# Reading an antibody interface on an acyl-CoA thioesterase

How does an antibody hold a surface where nonpolar strands lie beside loops carrying lysine, arginine and aspartate? Covering the nonpolar part sheds water favorably, but covering a charge can be costly without a partner. That was the problem posed by this site on the acyl-CoA thioesterase of *Xanthobacter tagetidis*.

The target sequence: MERAQDSAGAPEPGAPVSLDIKVRFSDLDASGHLNNANIVKYIEEARILYYKTVTGMAIPRDLDHWVLAEILVSYRAVGRFDDDIRITIKVPWIKRSSAGWAFTLTRLADGALIAEGSGVHVHVDQATGRGSAIPDRWRQAILDHEGIATGAPAG

The starting antibody Fv: VH: QVQLVQSGGEVKKPGASVKVSCKASGYTFTSYDLSWVRQAPGQGLEWMGWIAPNSGYKNYEQKFQGRVTMTTDTSTGTAYMELRSLTSDDTAVYYCAREMPIVFGPPRPDDGQVWGQGTTVTVSS VL: DIQLTQSPDSLAVSLGERATINCKSSQSYLYDSPFKNSLAWYQQKPGQPPKLLIYWADKRESGVPDRFSGSGSGTDFTLTISSLQAEDVAVYYCQQEYQARDTFGGGTKVDIK

In silico complex, binder last:
Amino acid sequence: MERAQDSAGAPEPGAPVSLDIKVRFSDLDASGHLNNANIVKYIEEARILYYKTVTGMAIPRDLDHWVLAEILVSYRAVGRFDDDIRITIKVPWIKRSSAGWAFTLTRLADGALIAEGSGVHVHVDQATGRGSAIPDRWRQAILDHEGIATGAPAG
Amino acid sequence: QVQLVQSGGEVKKPGASVKVSCKASGYTFTSYDLSWVRQAPGQGLEWMGWIAPNSGYKNYEQKFQGRVTMTTDTSTGTAYMELRSLTSDDTAVYYCAREMPIVFGPPRPDDGQVWGQGTTVTVSS
Amino acid sequence: DIQLTQSPDSLAVSLGERATINCKSSQSYLYDSPFKNSLAWYQQKPGQPPKLLIYWADKRESGVPDRFSGSGSGTDFTLTISSLQAEDVAVYYCQQEYQARDTFGGGTKVDIK
Repeated sequence: MERAQDSAGAPEPGAPVSLDIKVRFSDLDASGHLNNANIVKYIEEARILYYKTVTGMAIPRDLDHWVLAEILVSYRAVGRFDDDIRITIKVPWIKRSSAGWAFTLTRLADGALIAEGSGVHVHVDQATGRGSAIPDRWRQAILDHEGIATGAPAG
Repeated sequence: QVQLVQSGGEVKKPGASVKVSCKASGYTFTSYDLSWVRQAPGQGLEWMGWIAPNSGYKNYEQKFQGRVTMTTDTSTGTAYMELRSLTSDDTAVYYCAREMPIVFGPPRPDDGQVWGQGTTVTVSS
Repeated sequence: DIQLTQSPDSLAVSLGERATINCKSSQSYLYDSPFKNSLAWYQQKPGQPPKLLIYWADKRESGVPDRFSGSGSGTDFTLTISSLQAEDVAVYYCQQEYQARDTFGGGTKVDIK
């Protein structure tokens, strides 16, 4: 059991979170290229994987506390039917109520950079809709995974 | 209307502790985070930490870890900052401040930052 | 771990003239936005608590006169008082949030020449 999990690519502490997605016919736009909107959806899938594996968030329940405030995507090359795309995602900074995301999308066959960019997720109080402190358990898990040094909360 | 009223000044001996209170009024206490900032005589501003009253989450500046405790009492709308093992270097005016929240629409007129009047703590032998 | 360096330490400006205060941060964000750039400017008059003037580098707090403006991005930020008034004599501090911690600059004292 343990050896099989290791051979299946068990994540190293601090390793970038990656998700591989095969471009399906339904993911194409009218020109036959991977739709720019589906690139944003692929990024969301990678972010959900990050939340599940790094922080242990209960999906979808805990997502209600997060709002995507910004996303910037630079489209570098077209994706095509049946391409295998690796989405790699990390958190370069985290504040009291917001966290910054960085991502790349790479075609596995030739290493081409399909897209890259960044975004901001804000933790919100559902009752007020305003930014609120990221729960310590999630914030600490992200800090530990990314290797970001900061002051720890005291009890 | 929105007010933060702090407890009165205190004189302490080295090694003692001080607990400063900050009474909030005119707004929903749990909707805003609070920060504590101090200023030694003739010196600049020094951030000590923040606390979120709705959850109890907090973060302290590293130099105060182990010496400071920030708490809130939501039933009275009061924040507290306790600093232990005082030295003469802790002589300062201590402020509480209500932080401006992140908002996604137009900011409300009353979302502005608000400061308490300050509490002078003097540590002398 | 962030440092904010203000310059000059003190400044004397004639009434009605422009005052310019600089703040250099040891940390840069890739893009400015209300959710990333937390650079703020504070005014403190003797015997008073600090007062927020500018947040998110260039947004004026409610009730702040329009002679106060903030600018800058990346690591270099400026507070400008376009026409100095007598009531503007104070110490000015920049402040920035990074990794859920706040840091203040060392302050700049503004006096009338």

No experiments stand behind these structures or outcomes; all are predictions. A script chose the mutations, making each variant from the best design so far, which I will call the reference. Numbering runs sequentially along each chain.

## Heavy-chain CDR3 and its neighboring loops

Applied to the starting antibody, heavy-chain Phe104Asn + light-chain Asn37Asp was predicted to harm binding. The phenylalanine had rested on target Val67, Ala69, Val122 and Val124, while light-chain Asn37 had only grazed target Lys95. The variant could not be placed reliably, but a small amide plausibly suited that nonpolar patch poorly.

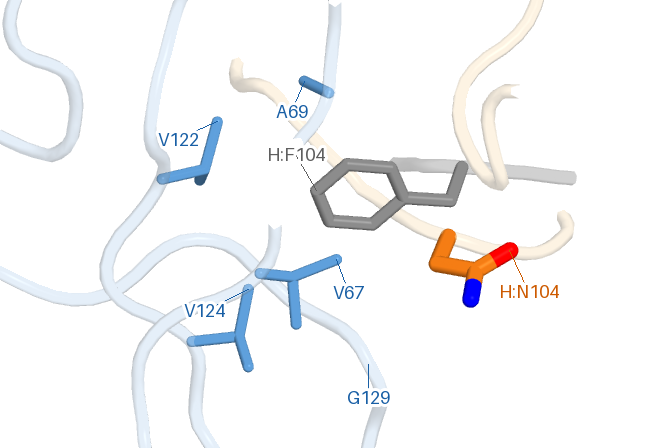
Heavy-chain Phe104Asn, with the old side chain gray, the new one orange, and target residues including Val67, Ala69, Val122 and Val124 blue. Each close-up shows one of several predicted models, with close polar atoms joined by dashes; the description keeps to bonds found in a majority of the models.

Consider heavy-chain Pro101Ala + light-chain Phe35Trp. Relative to the reference, predicted affinity fell. The proline had lain against target Arg130, and the phenylalanine against target Ala69 and Glu70. Without a dependable new structure, a loosened loop and an oversized ring both remained possible causes.

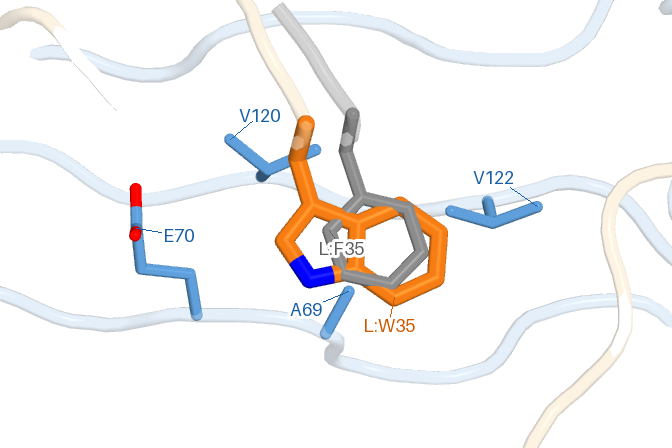
Light-chain Phe35Trp beside target Ala69, Glu70, Val120 and Val122.

For heavy-chain Asp33Tyr + Phe104Trp, modelled binding deteriorated sharply. Tyrosine could not reproduce the aspartate's salt bridge to target Arg96, and tryptophan may have crowded the target's valine patch. The new contacts were uncertain.

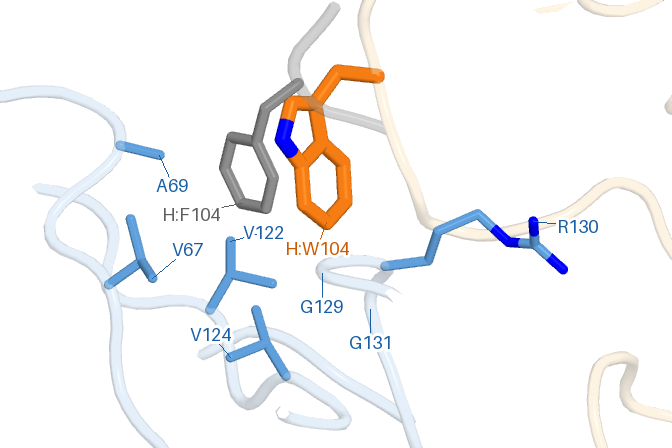
Heavy-chain Phe104Trp, laid onto the reference pose, near target Val67, Val122 and Val124.

Light-chain Tyr29Phe + Arg101Phe was predicted to be detrimental. The tyrosine had leaned on target Trp93 and Lys95, whereas the arginine had scarcely reached target Thr150 and Gly151. A hydroxyl and a charge were removed and no clear binding geometry emerged, but the old contacts did not explain why.

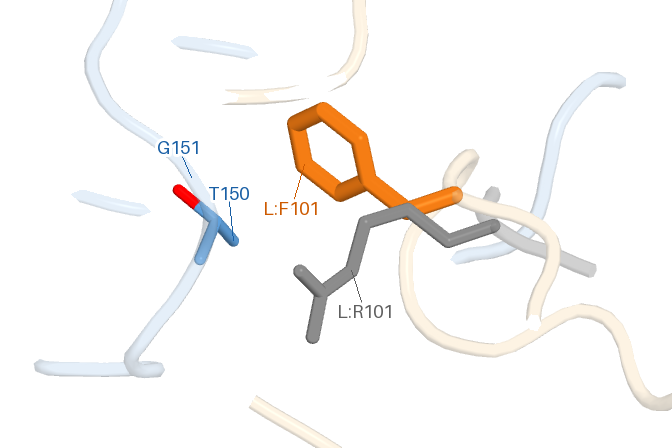
Light-chain Arg101Phe beside target Thr150 and Gly151.

Take heavy-chain Asp111Gln + light-chain Asn37Trp. Computed affinity dropped far below the reference. Neutral glutamine gave up the aspartate's salt bridge with target Arg130, and tryptophan added bulk near target Lys95. Either might explain why the model found no convincing placement.

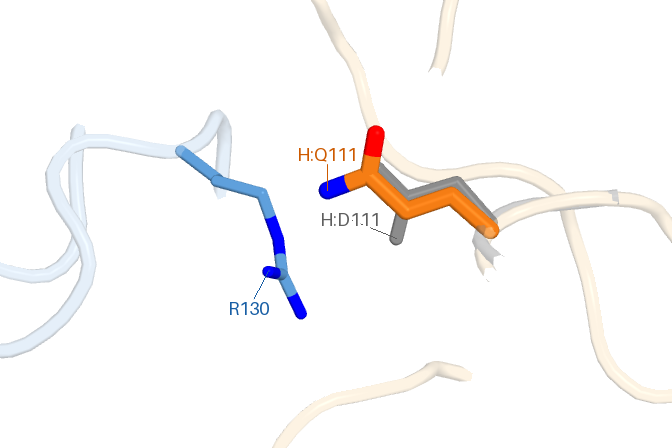
Heavy-chain Asp111Gln, laid onto the reference pose, with target Arg130.

With heavy-chain Ile102Pro + light-chain Gln99Asn, predicted binding worsened greatly. The isoleucine had touched target Val122 and shared a backbone hydrogen bond with target Gly131. The glutamine had contacted target Trp93 and Ile148 and hydrogen-bonded to the target's Ile94 backbone. Proline lacks a backbone NH and asparagine has less reach, but the unresolved complex left the blame unassigned.

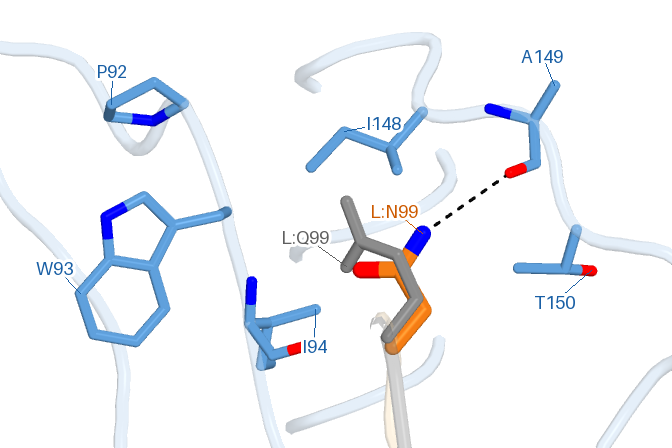
Light-chain Gln99Asn among target Trp93, Ile94 and Ile148.

Heavy-chain Phe104Arg + light-chain Ser33Arg was predicted to be severely detrimental. One arginine replaced the ring on the target's valines, and the other replaced a serine hydrogen-bonded to target Glu70. No trustworthy arrangement resulted, perhaps because a charge on nonpolar surface was costly.

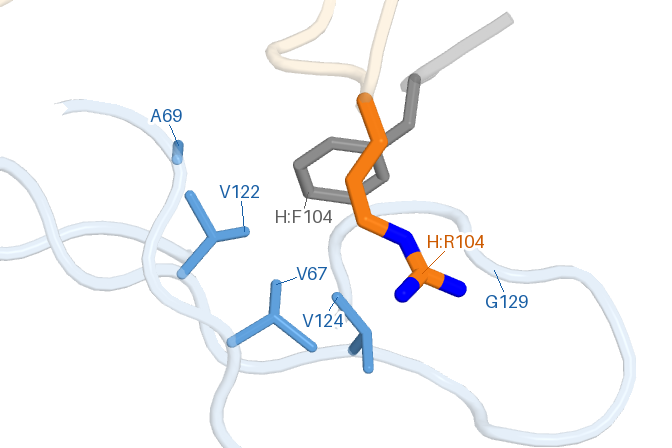
Heavy-chain Phe104Arg near target Val67, Ala69, Val122 and Val124.

## Heavy-chain CDR2 and light-chain CDR1

Consider heavy-chain Tyr57Phe + Pro101Glu. Expected affinity fell steeply. The tyrosine had lain along target Ala133 through Asp136, and the proline against target Arg130. Glutamate might seem a natural partner for that arginine, but losing proline could have changed the loop's shape. The model was too uncertain to tell.

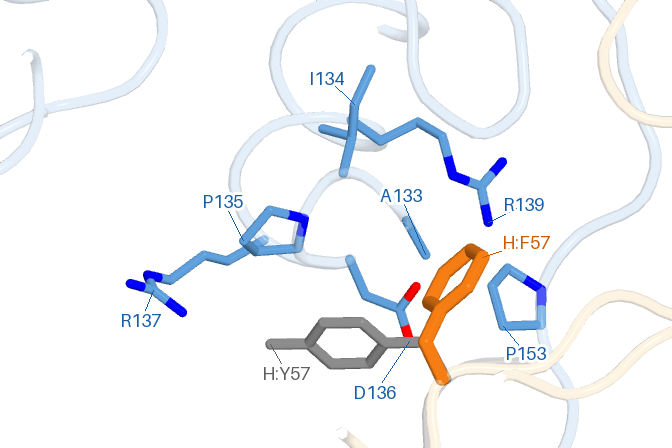
Heavy-chain Tyr57Phe, laid onto the reference pose, along target Ala133, Ile134, Pro135 and Asp136.

For light-chain Phe35Leu + Arg101Leu, computed binding deteriorated badly. The arginine had offered little direct contact, so I would suspect the loss of the flat ring against target Ala69 and Glu70. That remained a guess, since the mutations came together and gave no reliable complex.

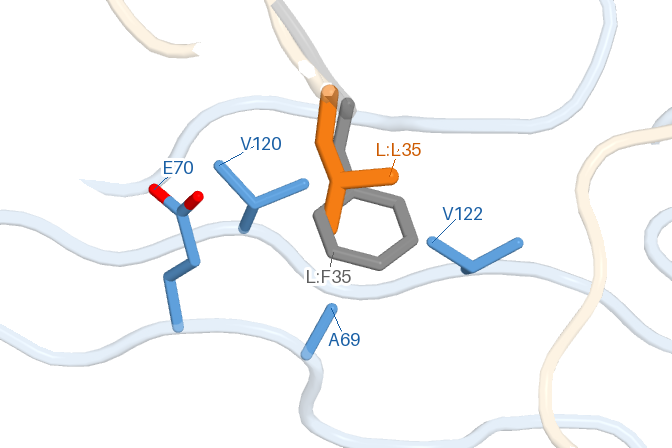
Light-chain Phe35Leu beside target Ala69, Glu70, Val120 and Val122.

Heavy-chain Tyr57Asp + Ile102Pro was predicted to be strongly beneficial. The aspartate kept contact with target Pro135 and Asp136 and gained a hydrogen bond to the latter's backbone, which may have outweighed the closeness of two negative charges. The backbone of heavy-chain Lys58 also bonded to target Asp136.

Proline still touched target Gly131 but lost the hydrogen bond to it, along with the contact to target Val122. Heavy-chain Phe104 took over that backbone bond while leaving target Ala69, and heavy-chain Arg108 settled against target Arg130. The loop thus seemed able to accommodate proline. Both mutations entered the new reference.

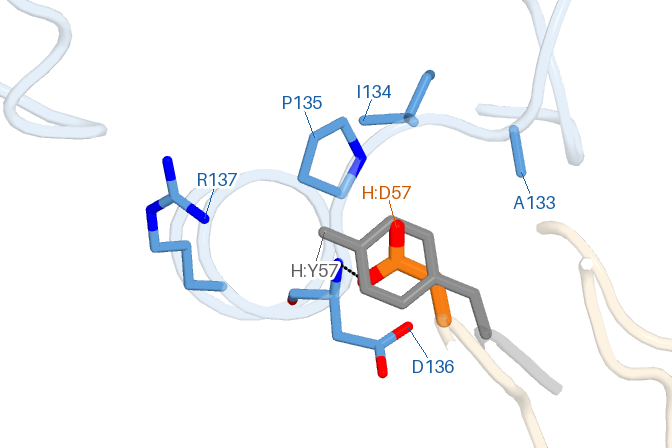
Heavy-chain Tyr57Asp along target Ala133, Ile134, Pro135 and Asp136.

Take light-chain Asp32His + Ser33His. Relative to this reference, predicted affinity was much lower. Position 32 had no lasting target contact before or after, while position 33 lost its hydrogen bond to target Glu70. Light-chain Tyr31 and Phe35 also left target Ser118 and Glu70, respectively, suggesting a disturbance along the loop.

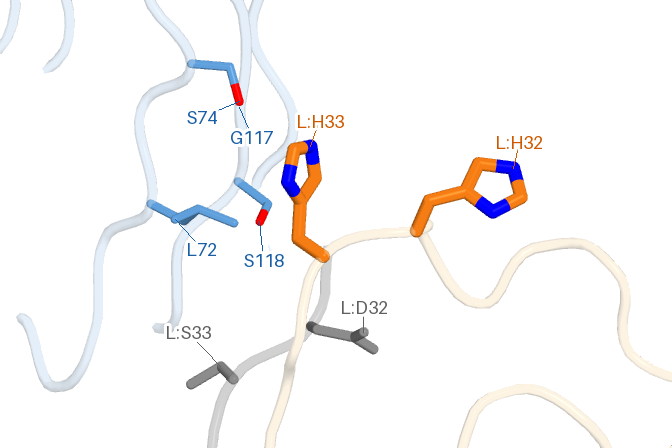
Light-chain Asp32His + Ser33His, with the reference laid onto the new pose, near target Leu72, Ser74 and Ser118.

With heavy-chain Asp57Asn + Gly105Asp, modelled binding declined steeply. Asparagine removed the like-charge pairing with target Asp136, yet the antibody no longer had a well-defined placement. The amide may have been a weaker hydrogen-bond acceptor, or the loop may have needed glycine where it brushed target Gly129 and Arg130.

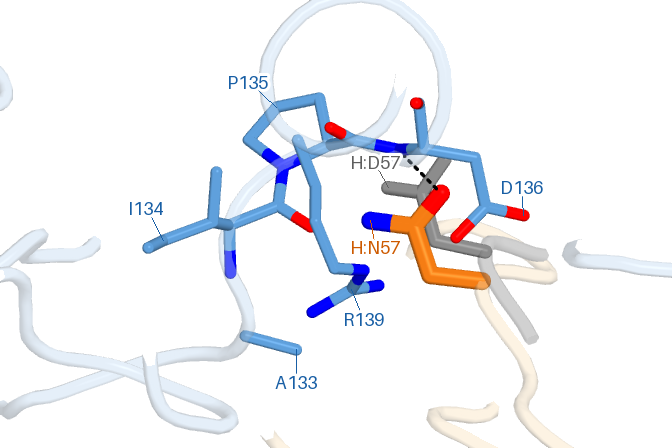
Heavy-chain Asp57Asn near target Pro135, Asp136 and Arg139.

## The two CDR3 loops

Heavy-chain Arg108Trp + light-chain Gln99Leu was predicted to be neutral for binding. Tryptophan lay against target Thr128 and Arg130 without the old charge repulsion. Leucine kept target Ile148 and gained Thr150, but lost target Trp93 and the hydrogen bond to Ile94. Light-chain Phe35 also reached target Val122. Gains and losses may have cancelled, and the reference stood.

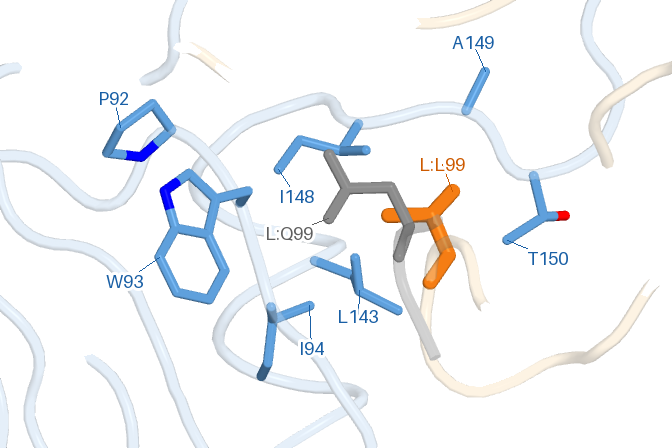
Light-chain Gln99Leu among target Trp93, Ile94, Ile148 and Thr150.

Consider heavy-chain Phe104Leu + light-chain Gln99Phe. Computed affinity was greatly lowered. Leucine touched target Val67, Ala69 and Val122 but lost target Val124, and the backbone bond to target Gly131 passed to heavy-chain Pro102. The new phenylalanine met target Trp93, Ile148 and Thr150 and bonded to target Ile94 through its backbone, while heavy-chain Tyr32 gained a hydrogen bond to target Arg130. These contacts hardly explained so large a loss, though the missing ring at heavy-chain 104 was a candidate.

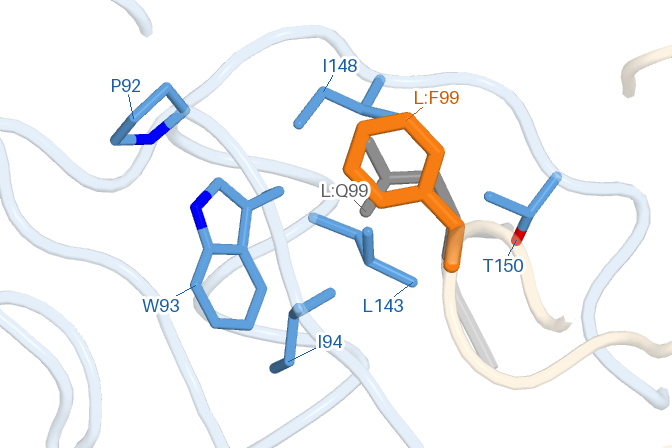
Light-chain Gln99Phe among target Trp93, Ile94, Ile148 and Thr150.

## Around target Val122 and Lys95

For heavy-chain Pro102Ile + light-chain Ser38Asp, predicted binding improved. The restored isoleucine regained target Val122 and took back the bond to target Gly131 from heavy-chain Phe104. Aspartate formed a salt bridge with target Lys95, which serine had only skimmed. Heavy-chain Val103 met target Arg130, while light-chain Ala100 left target Arg139. Better packing and charge pairing could each have helped, and both mutations were carried forward.

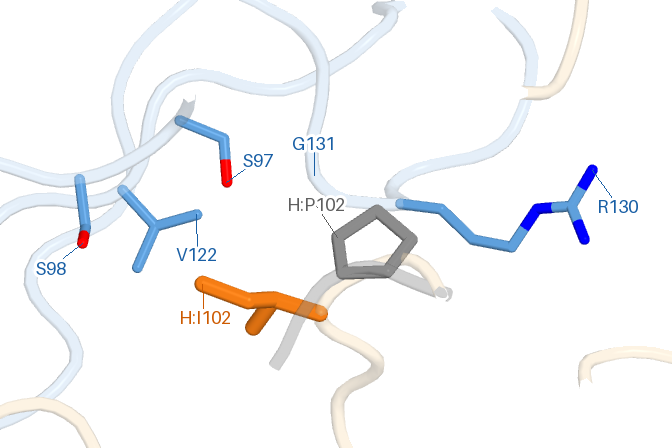
Heavy-chain Pro102Ile beside target Val122, Arg130 and Gly131.

Applied to that reference, heavy-chain Phe104Asn + Arg108Asp was predicted to be highly detrimental. An acid near target Arg130 looked complementary, but asparagine again replaced the ring covering target Val67, Ala69 and Val122. The complex was poorly defined, and any electrostatic gain was apparently insufficient.

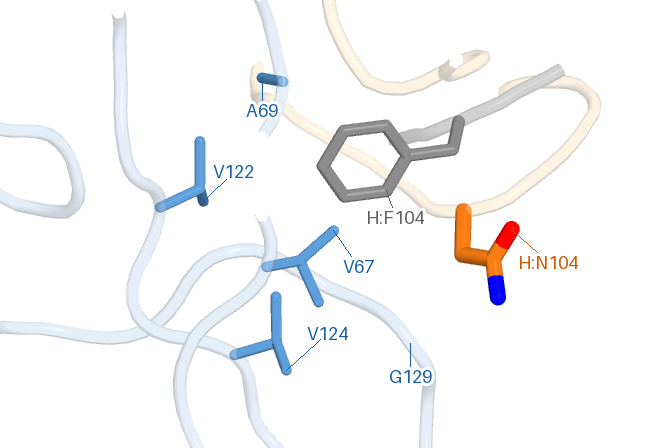
Heavy-chain Phe104Asn near target Val67, Ala69, Val122 and Val124.

Take heavy-chain Met100Lys + light-chain Lys36Ala. Predicted affinity rose above the reference. Heavy-chain position 100 only brushed target Arg96, before and after. Alanine gave up target Val120 but kept target Trp93 and its own backbone's hydrogen bond to target Lys95. Removing a positive charge near that lysine may have helped, although the contacts did not settle it. Both mutations were kept.

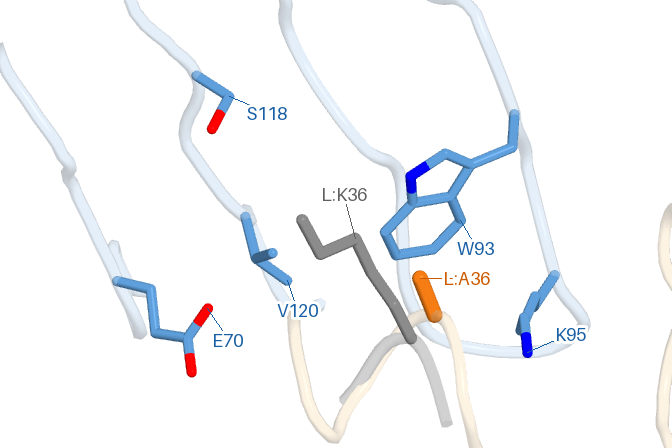
Light-chain Lys36Ala among target Glu70, Trp93, Lys95 and Val120.

## The whole interface

The best design carried heavy-chain Tyr57Asp + Met100Lys and light-chain Lys36Ala + Ser38Asp. It had a confidently modelled interface and was predicted to bind far better than the start.

Its sequence: VH: QVQLVQSGGEVKKPGASVKVSCKASGYTFTSYDLSWVRQAPGQGLEWMGWIAPNSGDKNYEQKFQGRVTMTTDTSTGTAYMELRSLTSDDTAVYYCAREKPIVFGPPRPDDGQVWGQGTTVTVSS VL: DIQLTQSPDSLAVSLGERATINCKSSQSYLYDSPFANDLAWYQQKPGQPPKLLIYWADKRESGVPDRFSGSGSGTDFTLTISSLQAEDVAVYYCQQEYQARDTFGGGTKVDIK

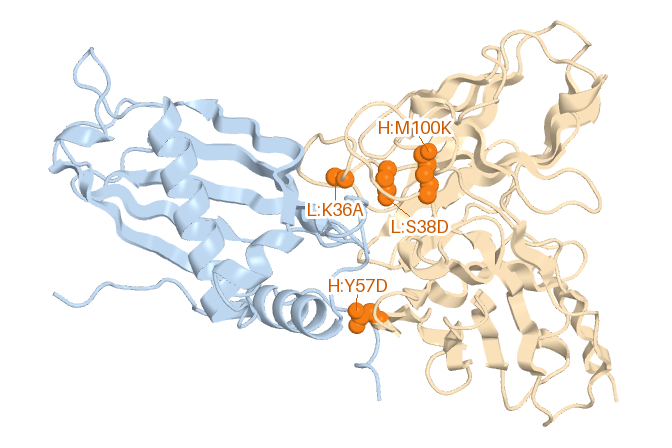
The final complex, with the target pale blue, the antibody pale orange, and side chains that differ from the start as orange spheres.

So what did this target want? On its nonpolar strands, the predictions favored phenylalanine at heavy-chain 104 and light-chain 35, with isoleucine at heavy-chain 102. For its positive charges they favored acids: heavy-chain Asp33 facing target Arg96, heavy-chain Asp111 facing target Arg130, and light-chain Asp38 facing target Lys95, with a small, neutral light-chain 36 nearby. They also favored short hydrogen-bonding side chains, with heavy-chain Asp57 at the backbone of target Asp136 and light-chain Ser33 at target Glu70.

The predictions disfavored every variant that replaced either phenylalanine, removed one of those salt bridges, or put a bulky residue at light-chain 33. Because mutations always came in pairs, these were patterns across variants, and no single mutation's effect was isolated.